The target is ribonuclease VapC from unclassified Halobacteriales.

Target sequence: MKLLLDTNTLIASISEQNAAAERLLDADHDFCVALLSLMELRTVLTKKKQLEQSRVEQIIDGIAARTDVYALEREDALRAYRRQTDTLLYPIDCLLFSLADGIDAELVTFDTELQDAGAVAPGAVS

Starting minibinder sequence: SKWFMYFLEQALQFAKDALEEAEKAGSVNAGKVKRLAEQIEKAVKIKDTKKRRAAIKKAAKDVKKVLEENEFPDEARSFLLSAYAHLVLLS

Every structure and every change in binding described here is computed, not measured.

## Step 1: Positions 7, 81 and 91

Problem: If we make Phe7→Met + Leu81→Glu + Ser91→Arg in the starting binder, our first reference, do we lose affinity?

Solution: Yes, predicted affinity falls sharply, and the binder can no longer be placed reliably. In the reference, Phe7 lies against the target's Ile14, Ile59, Gly62 and Ile63, Leu81 rests on target Arg55, and Ser91 has no lasting contact. Methionine may cover that hydrophobic patch less well than a flat ring, but the other edits could share the blame. We keep the starting design.

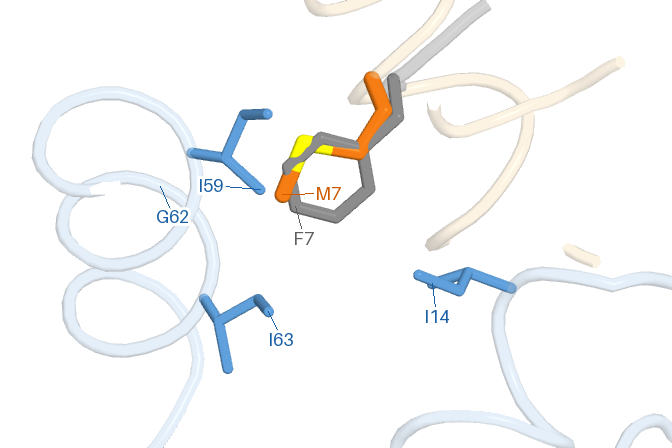
Phe7→Met beside target Ile14, Ile59, Gly62 and Ile63, with the old side chain gray, the new one orange and target residues blue. Each close-up shows one of several predicted models, with close polar atoms joined by dashes; the text counts only contacts that most of the models share.

## Step 2: Positions 35, 49, 72 and 79

Problem: If the binder carried Arg35→Lys + Thr49→Ser + Phe72→Leu + Phe79→Gly, would its binding get stronger?

Solution: Yes, it is predicted to get stronger. Of these positions, only 49, in helix 3, steadily touches the target: threonine leans on target Glu16, whereas serine hydrogen-bonds to target Glu22. Elsewhere, binder Phe14 settles against target Gln58 and binder Trp3 leaves target Leu10. A small hydroxyl group suits an acidic surface, though we cannot credit it alone. This variant becomes the reference.

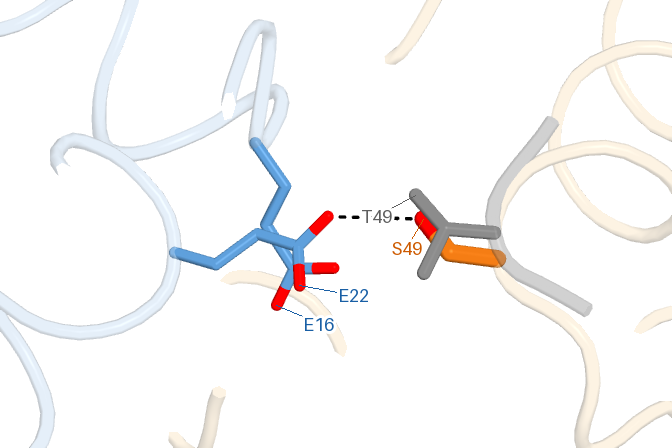
Thr49→Ser with target Glu16 and Glu22.

## Step 3: Positions 52, 82 and 85

Problem: Is binding lower or higher after Arg52→Lys + Ser82→Arg + Ala85→Val?

Solution: Much lower in the prediction, which finds no dependable arrangement of the complex. In the reference, Arg52 forms a salt bridge with target Glu16, Ser82 hydrogen-bonds to target Arg55 and Gln58, and Ala85 touches target Leu51. Arginine at 82 may repel the target's Arg55, and branched valine may fit poorly in the helix. The reference stays.

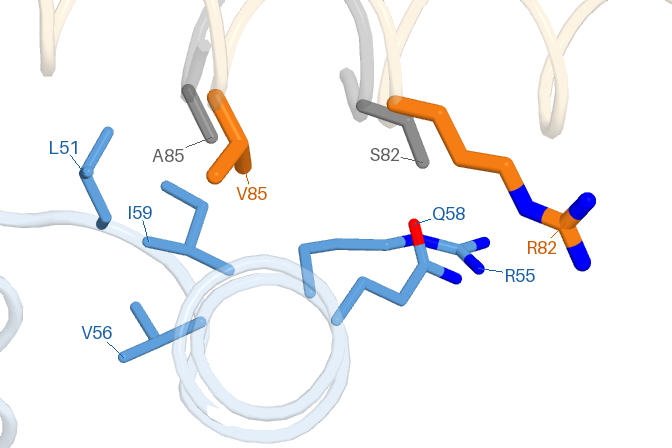
Ala85→Val + Ser82→Arg near target Leu51, Arg55 and Gln58.

## Step 4: Positions 2, 4, 88 and 90

Problem: If we make Lys2→Glu + Phe4→Thr + Val88→Leu + Leu90→Lys, do we lose affinity?

Solution: Yes, computed affinity drops steeply, and the binder's placement becomes uncertain. The reference's Lys2 backbone hydrogen-bonds to target Asp26, so glutamate could bring like charges together. Phe4 covers target Ser15 and Glu16, which threonine may be too small to do. Binder Val88 meets target Lys49 and Leu51, while Leu90 only grazes target Ile14 and Ser15. We cannot separate these effects, and we keep none of the edits.

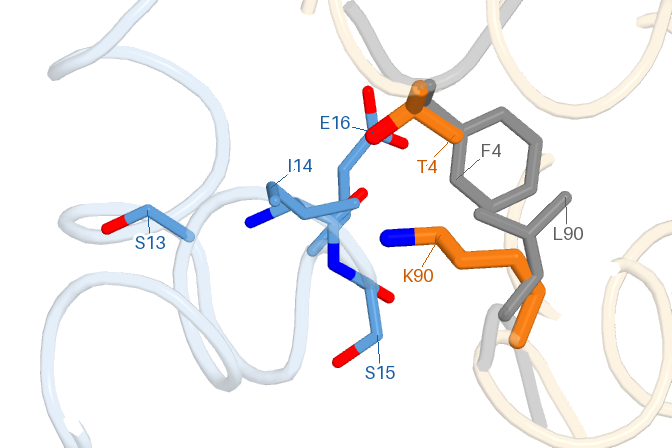
Phe4→Thr + Leu90→Lys, laid onto the reference pose, with target Ser13, Ile14, Ser15 and Glu16.

## Step 5: Positions 9, 20 and 34

Problem: With Glu9→Arg + Glu20→Lys + Lys34→Arg, would the binder hold the target more strongly?

Solution: No, predicted binding stays about the same. None of these residues engages the target before or after, which may be why the charge reversals are tolerated. Binder Ser1 trades a hydrogen bond to target Glu16 for one from its backbone to target Glu22, and binder Phe4 picks up target Ile14. The reference is unchanged.

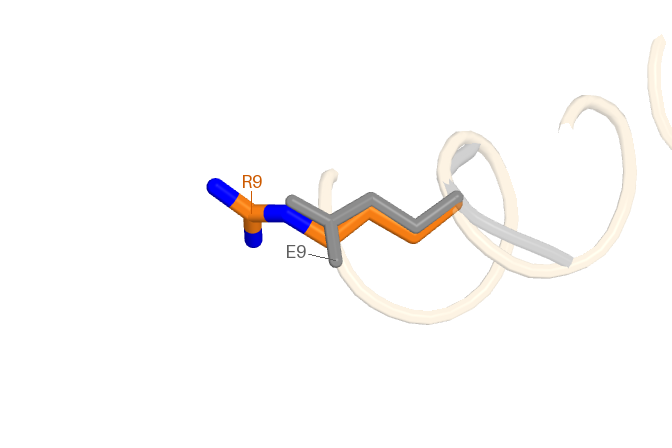
Glu9→Arg, with no target residue close enough to draw.

## Step 6: Positions 14, 52 and 53

Problem: Is binding lower or higher after Phe14→Trp + Arg52→Trp + Arg53→Leu?

Solution: Lower, as modelled, and the binder shifts on the target. Trp14 still lies on target Gln58. Trp52 touches and hydrogen-bonds to target Glu16 but cannot replace the salt bridge, and Leu53 gives up arginine's hydrogen bonds to the backbone of target Ser15 and Glu16. This target loop probably prefers charged hydrogen-bond donors to hydrophobic bulk. We discard the edits.

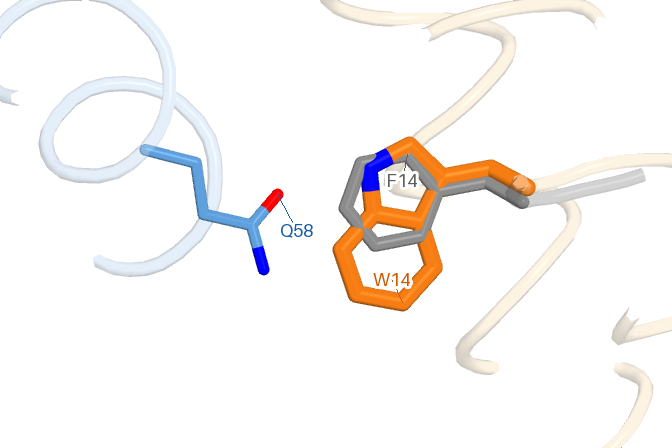
Phe14→Trp with target Gln58.

## Step 7: Positions 49, 53, 85 and 90

Problem: If we make Ser49→Glu + Arg53→Lys + Ala85→Asn + Leu90→His, do we lose affinity?

Solution: Yes, the predicted loss is large, and no trustworthy pose emerges. Glutamate replaces a serine bonded to target Glu22, inviting repulsion. Lysine may not reproduce the bonds from binder Arg53 to the backbone of target Ser15 and Glu16. Polar groups also arrive where Ala85 meets target Leu51 and Leu90 skims target Ile14. Any of these could contribute, and the reference stands.

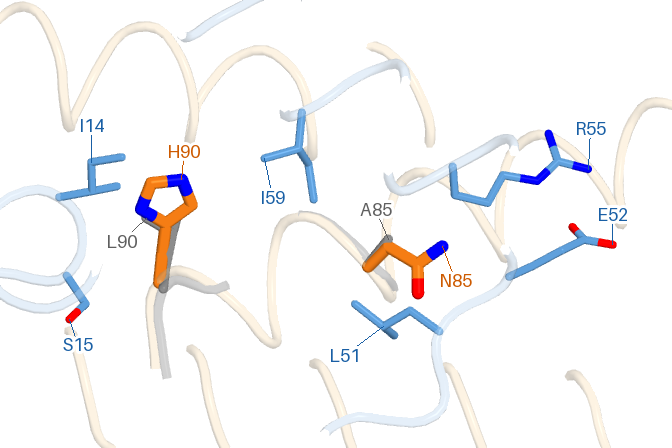
Ala85→Asn + Leu90→His, laid onto the reference pose, near target Ile14, Ser15, Leu51 and Arg55.

## Step 8: Positions 1, 2, 14 and 90

Problem: If the binder carried Ser1→Thr + Lys2→Ala + Phe14→Tyr + Leu90→Phe, would binding get stronger?

Solution: No, it is expected to weaken greatly, with no settled position for the binder. In the reference, Ser1 hydrogen-bonds to target Glu16, the Lys2 backbone bonds to target Asp26, and Phe14 touches target Gln58. Alanine removes a positive charge near acidic residues, and a ring at 90 might crowd target Ile14 and Ser15, but without a reliable structure these are guesses. Nothing is carried forward.

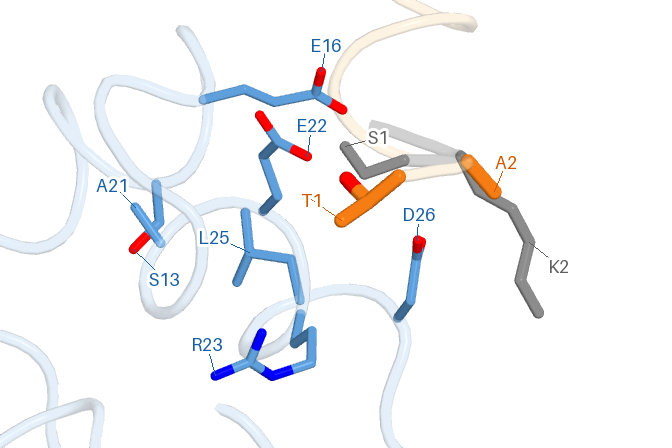
Ser1→Thr + Lys2→Ala, laid onto the reference pose, near target Glu16, Glu22 and Asp26.

## Step 9: Positions 2, 6 and 78

Problem: Is binding lower or higher after Lys2→Gln + Tyr6→Gln + Ser78→Asp?

Solution: Far lower by prediction, although the contacts look reasonable. Gln2 keeps the backbone bond to target Asp26, Gln6 adds a hydrogen bond to target Arg66, and Asp78 forms a salt bridge with target Arg55, serine's former partner. Binder Ser1 loses a hydrogen bond to target Glu16. The contacts explain little here; perhaps tyrosine's ring offers arginine a better surface than glutamine does. We keep the reference.

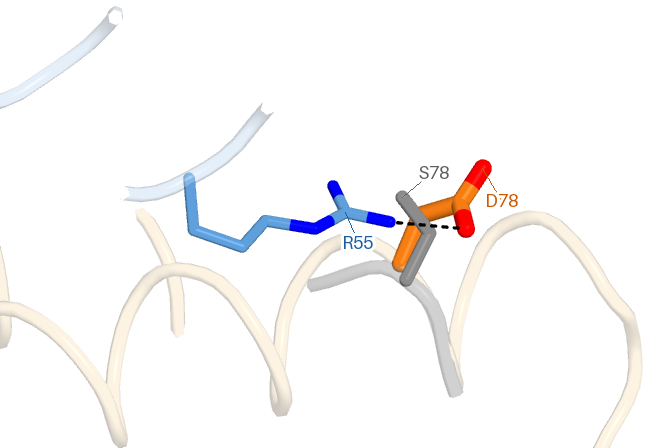
Ser78→Asp with target Arg55.

## Step 10: Positions 1, 6 and 14

Problem: Do we lose affinity by making Ser1→Asn + Tyr6→Gln + Phe14→Asn?

Solution: Yes, modelled affinity falls a long way. Asn1 keeps its backbone bond to target Glu16, but its side chain bonds to the backbone of target Ser13 instead. Gln6 again hydrogen-bonds to target Arg66, Asn14 lets go of target Gln58, and binder Phe7 loses target Ile59. Tyr6→Gln has now appeared in two large predicted losses, suggesting that the ring matters without proving it. The reference remains.

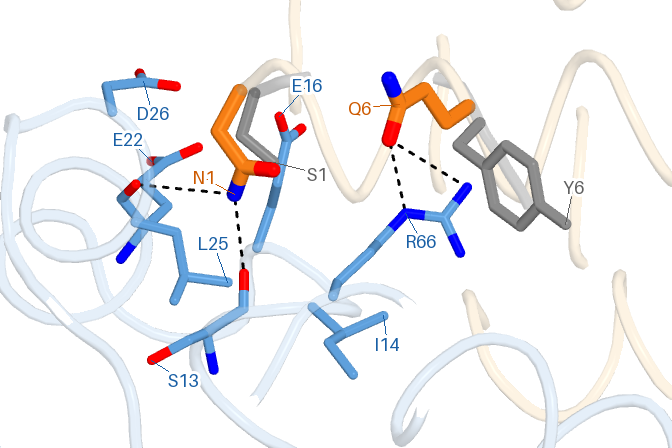
Ser1→Asn + Tyr6→Gln near target Ser13, Glu16 and Arg66.

## Step 11: Positions 4, 14, 52 and 88

Problem: If the binder carried Phe4→Leu + Phe14→Leu + Arg52→His + Val88→Leu, would binding get stronger?

Solution: No, predicted binding is far weaker, and the binder sits differently on the target. Leu4 merely brushes target Met39 and Arg42, instead of covering Ser15 and Glu16. The other edited positions lose their target partners: Gln58, Glu16, and Lys49 with Leu51. Removing aromatic surface and a salt bridge together may leave too little to hold the original orientation. We drop these edits.

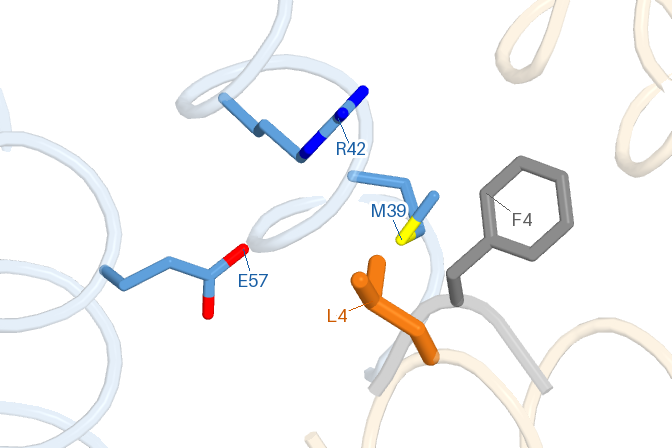
Phe4→Leu, with the old binder laid onto the new pose, near target Met39, Arg42 and Glu57.

## Step 12: Positions 3, 4 and 7

Problem: Is binding lower or higher after Trp3→Met + Phe4→Tyr + Phe7→Tyr?

Solution: Much lower, as computed, and the complex has no well-defined pose. The reference's Trp3 spans target Ile14, Leu25, Arg66 and Thr67, a breadth methionine is unlikely to match. Tyrosine at 7 could push a hydroxyl among the target's isoleucines, while tyrosine at 4 alters the ring covering target Ser15 and Glu16. Their separate costs are unknown, and the reference holds.

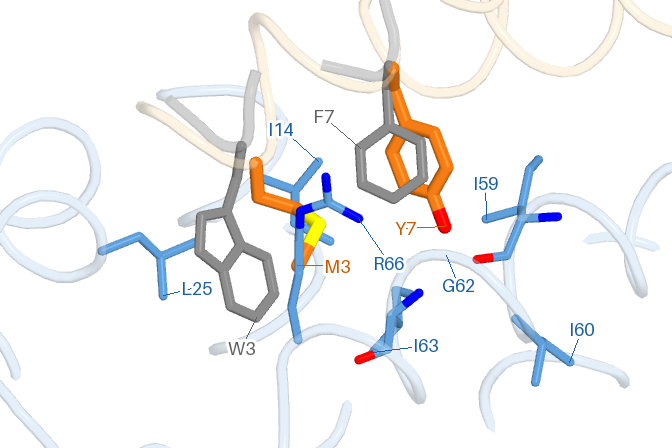
Phe7→Tyr + Trp3→Met, laid onto the reference pose, near target Ile14, Leu25, Ile59, Ile63 and Arg66.

## Step 13: Positions 4, 7, 53 and 90

Problem: If we make Phe4→Lys + Phe7→Trp + Arg53→Asn + Leu90→Ile, do we lose affinity?

Solution: Yes, predicted affinity falls heavily. Trp7 keeps phenylalanine's contacts and bonds to the backbone of target Ile59, Lys4 forms a salt bridge with target Glu22, and Ile90 stays marginal. Yet target Glu16 loses its hydrogen bonds with binder residues 1 and 53, its packing with residue 4 and its salt bridge with Arg52. The new contacts probably cannot repay releasing that loop. We retain the reference.

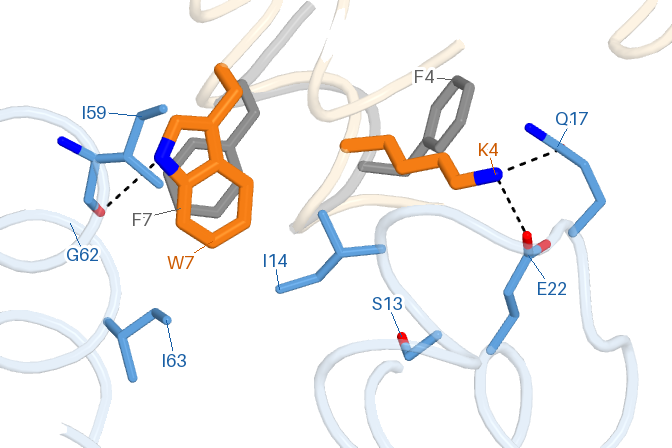
Phe7→Trp + Phe4→Lys near target Ile14, Glu22, Ile59 and Ile63.

## Step 14: Positions 20, 56 and 71

Problem: If the binder carried Glu20→Lys + Ile56→Ala + Glu71→Pro, would binding get stronger?

Solution: Yes, modelled binding gets stronger. No edited residue makes steady contact with the target, so direct contacts do not explain it. Binder Ser49 now hydrogen-bonds to target Glu16 and rests against Glu22, while binder Phe14 eases away from target Gln58. Alanine might let helix 3 settle differently, and proline might stiffen its loop. This variant becomes the reference.

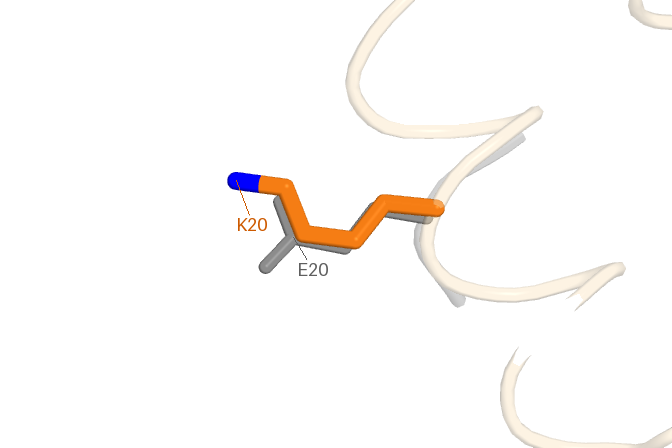
Glu20→Lys, with no target residue near enough to show.

## Step 15: Positions 49, 78 and 82

Problem: Is binding lower or higher after Ser49→Phe + Ser78→Asp + Ser82→Asp?

Solution: Neither; it is predicted to be essentially the same. Phe49 exchanges a hydrogen bond for packing across target Glu16, Asn18, Ala19 and Glu22. The aspartates form salt bridges with target Arg55, and binder Arg52 gains one with target Glu22. However, binder Phe7 loses target Ile59 and Gly62, and residues 1 and 82 give up hydrogen bonds. Gains and losses may cancel. The reference does not change.

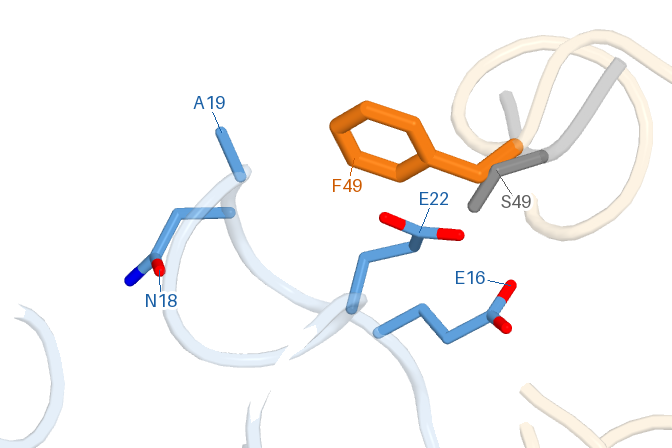
Ser49→Phe with target Glu16, Asn18, Ala19 and Glu22.

## Step 16: Positions 6, 14 and 88

Problem: Do we lose affinity with Tyr6→Phe + Phe14→Pro + Val88→Leu?

Solution: Yes, a great deal, according to the prediction. Phe6 still touches target Arg66 and Leu88 still meets target Lys49 and Leu51, though binder Ser82 loses its bond to target Gln58. Phe14 hardly reaches the target in the reference, but it lies within helix 1. Proline lacks the backbone hydrogen a helix needs and may destabilize the segment carrying Trp3 and Phe7. We leave these edits behind.

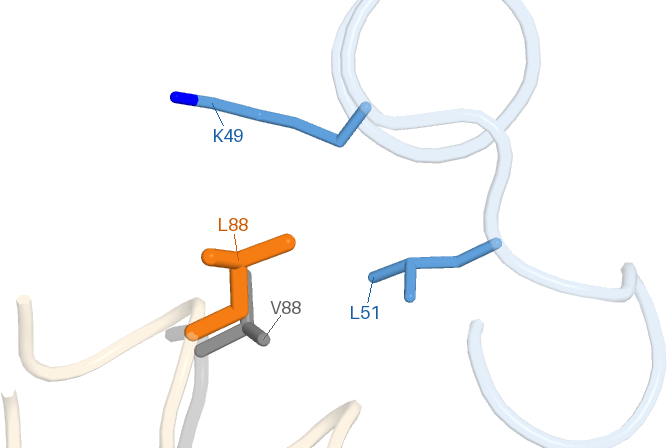
Val88→Leu with target Lys49 and Leu51.

## Step 17: Positions 2, 78 and 85

Problem: If the binder carried Lys2→Arg + Ser78→Gln + Ala85→Phe, would binding get stronger?

Solution: No, computed binding weakens severely. Arg2 adds a salt bridge with target Asp26, Gln78 keeps only a side-chain bond to target Arg55, and Phe85 reaches beyond target Leu51 to Glu52 and Arg55. Meanwhile binder His86 loses target Ile59, and binder Arg53 loses target Gln17. A large ring at 85 may keep helix 4 from seating closely. The reference stays.

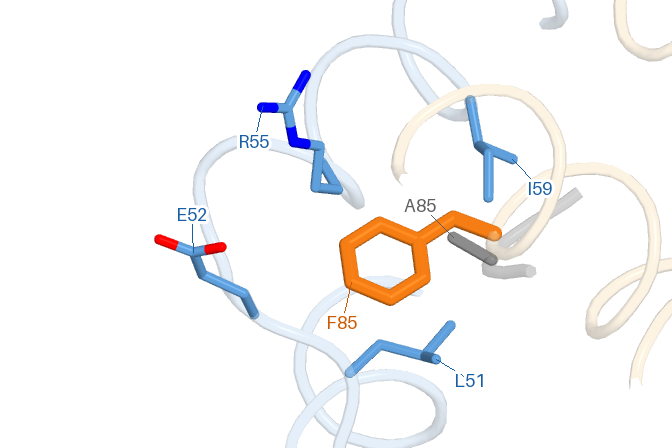
Ala85→Phe with target Leu51, Glu52, Arg55 and Ile59.

## Step 18: Positions 78, 85 and 86

Problem: Is binding lower or higher after Ser78→Asp + Ala85→Tyr + His86→Gly?

Solution: Far lower in the prediction. Tyr85 spreads over target Leu51, Glu52, Arg55 and Val56, but Gly86 abandons target Ile59 and binder Ser82 loses its bond to target Gln58. Asp78, again paired with target Arg55, is tolerated in step 15, so suspicion falls on bulk at 85 and helix-loosening glycine at 86. None of the edits is kept.

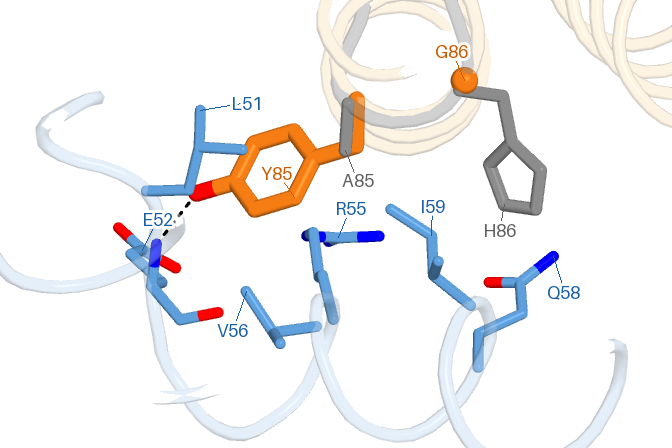
Ala85→Tyr + His86→Gly near target Leu51, Glu52, Arg55 and Ile59.

## Step 19: Positions 2, 53, 78 and 90

Problem: If we make Lys2→Ser + Arg53→Tyr + Ser78→Gly + Leu90→Ile, do we lose affinity?

Solution: Yes, expected affinity falls sharply. Contacts at 2 and 90 persist. Tyr53 still touches target Gln17 but lacks the bond to the backbone of target Ser15, and Gly78 no longer hydrogen-bonds to target Arg55. Binder Ser1 and Ser49 also lose side-chain bonds to target Glu16. Thinning the polar contacts in both regions plausibly explains the result. We keep the reference.

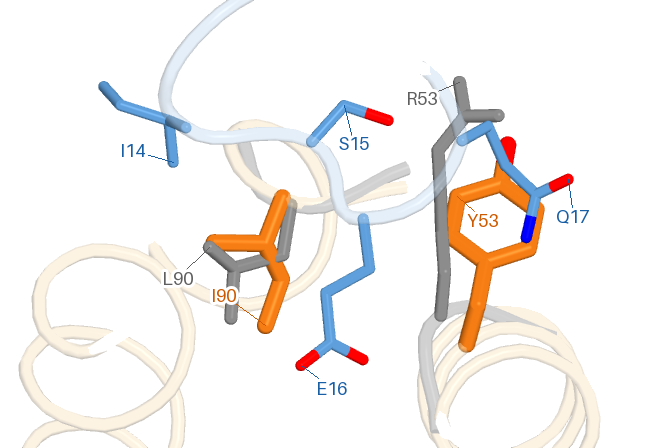
Arg53→Tyr + Leu90→Ile with target Ile14, Ser15, Glu16 and Gln17.

## What the target asks of a binder

The best design is the reference from step 14, predicted to bind far better than the start. It carries Arg35→Lys + Thr49→Ser + Phe72→Leu + Phe79→Gly from step 2, together with Glu20→Lys + Ile56→Ala + Glu71→Pro.

Final sequence: SKWFMYFLEQALQFAKDALKEAEKAGSVNAGKVKKLAEQIEKAVKIKDSKKRRAAAKKAAKDVKKVLEENPLPDEARSGLLSAYAHLVLLS

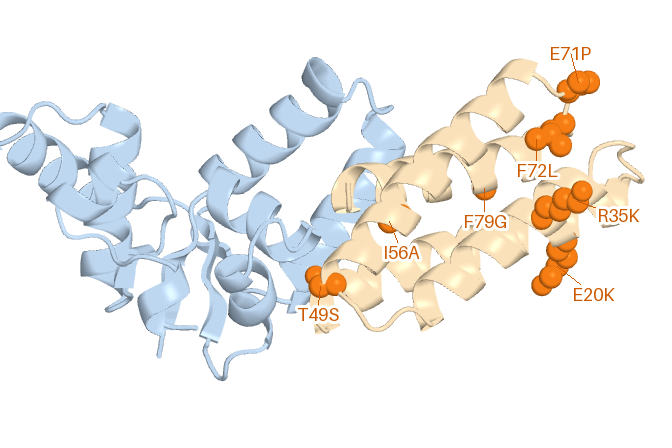
The final complex, with the target pale blue, the binder pale orange and side chains that differ from the start as orange spheres.

Because edits always come in groups, preferences at single positions are inferences. On binder helix 1, the predictions favor an aromatic face: Trp3 and Phe7 on the target's hydrophobic patch around Ile14, Leu25, Ile59 and Ile63, Phe4 over target Ser15 and Glu16, and Tyr6 against target Arg66.

Around the target's Glu16 loop, they favor hydrogen-bond donors and positive charge, supplied by binder Ser1, Ser49, Arg52 and Arg53, although position 49 can also accept a ring. The backbone at binder position 2 holds target Asp26.

On helix 4, they favor small polar residues at 78 and 82 facing target Arg55, with aspartate tolerated in one combination, and compact Ala85 against target Leu51. Binder Leu81, Tyr84, His86, Val88 and Leu89 complete the packing.

The predictions disfavor combinations that strip the aromatic face, release target Glu16, bring like charges together, enlarge position 85 or put proline inside helix 1. Added contacts alone do not ensure better predicted binding: the gains here come from preserving the interface while editing mostly outside it.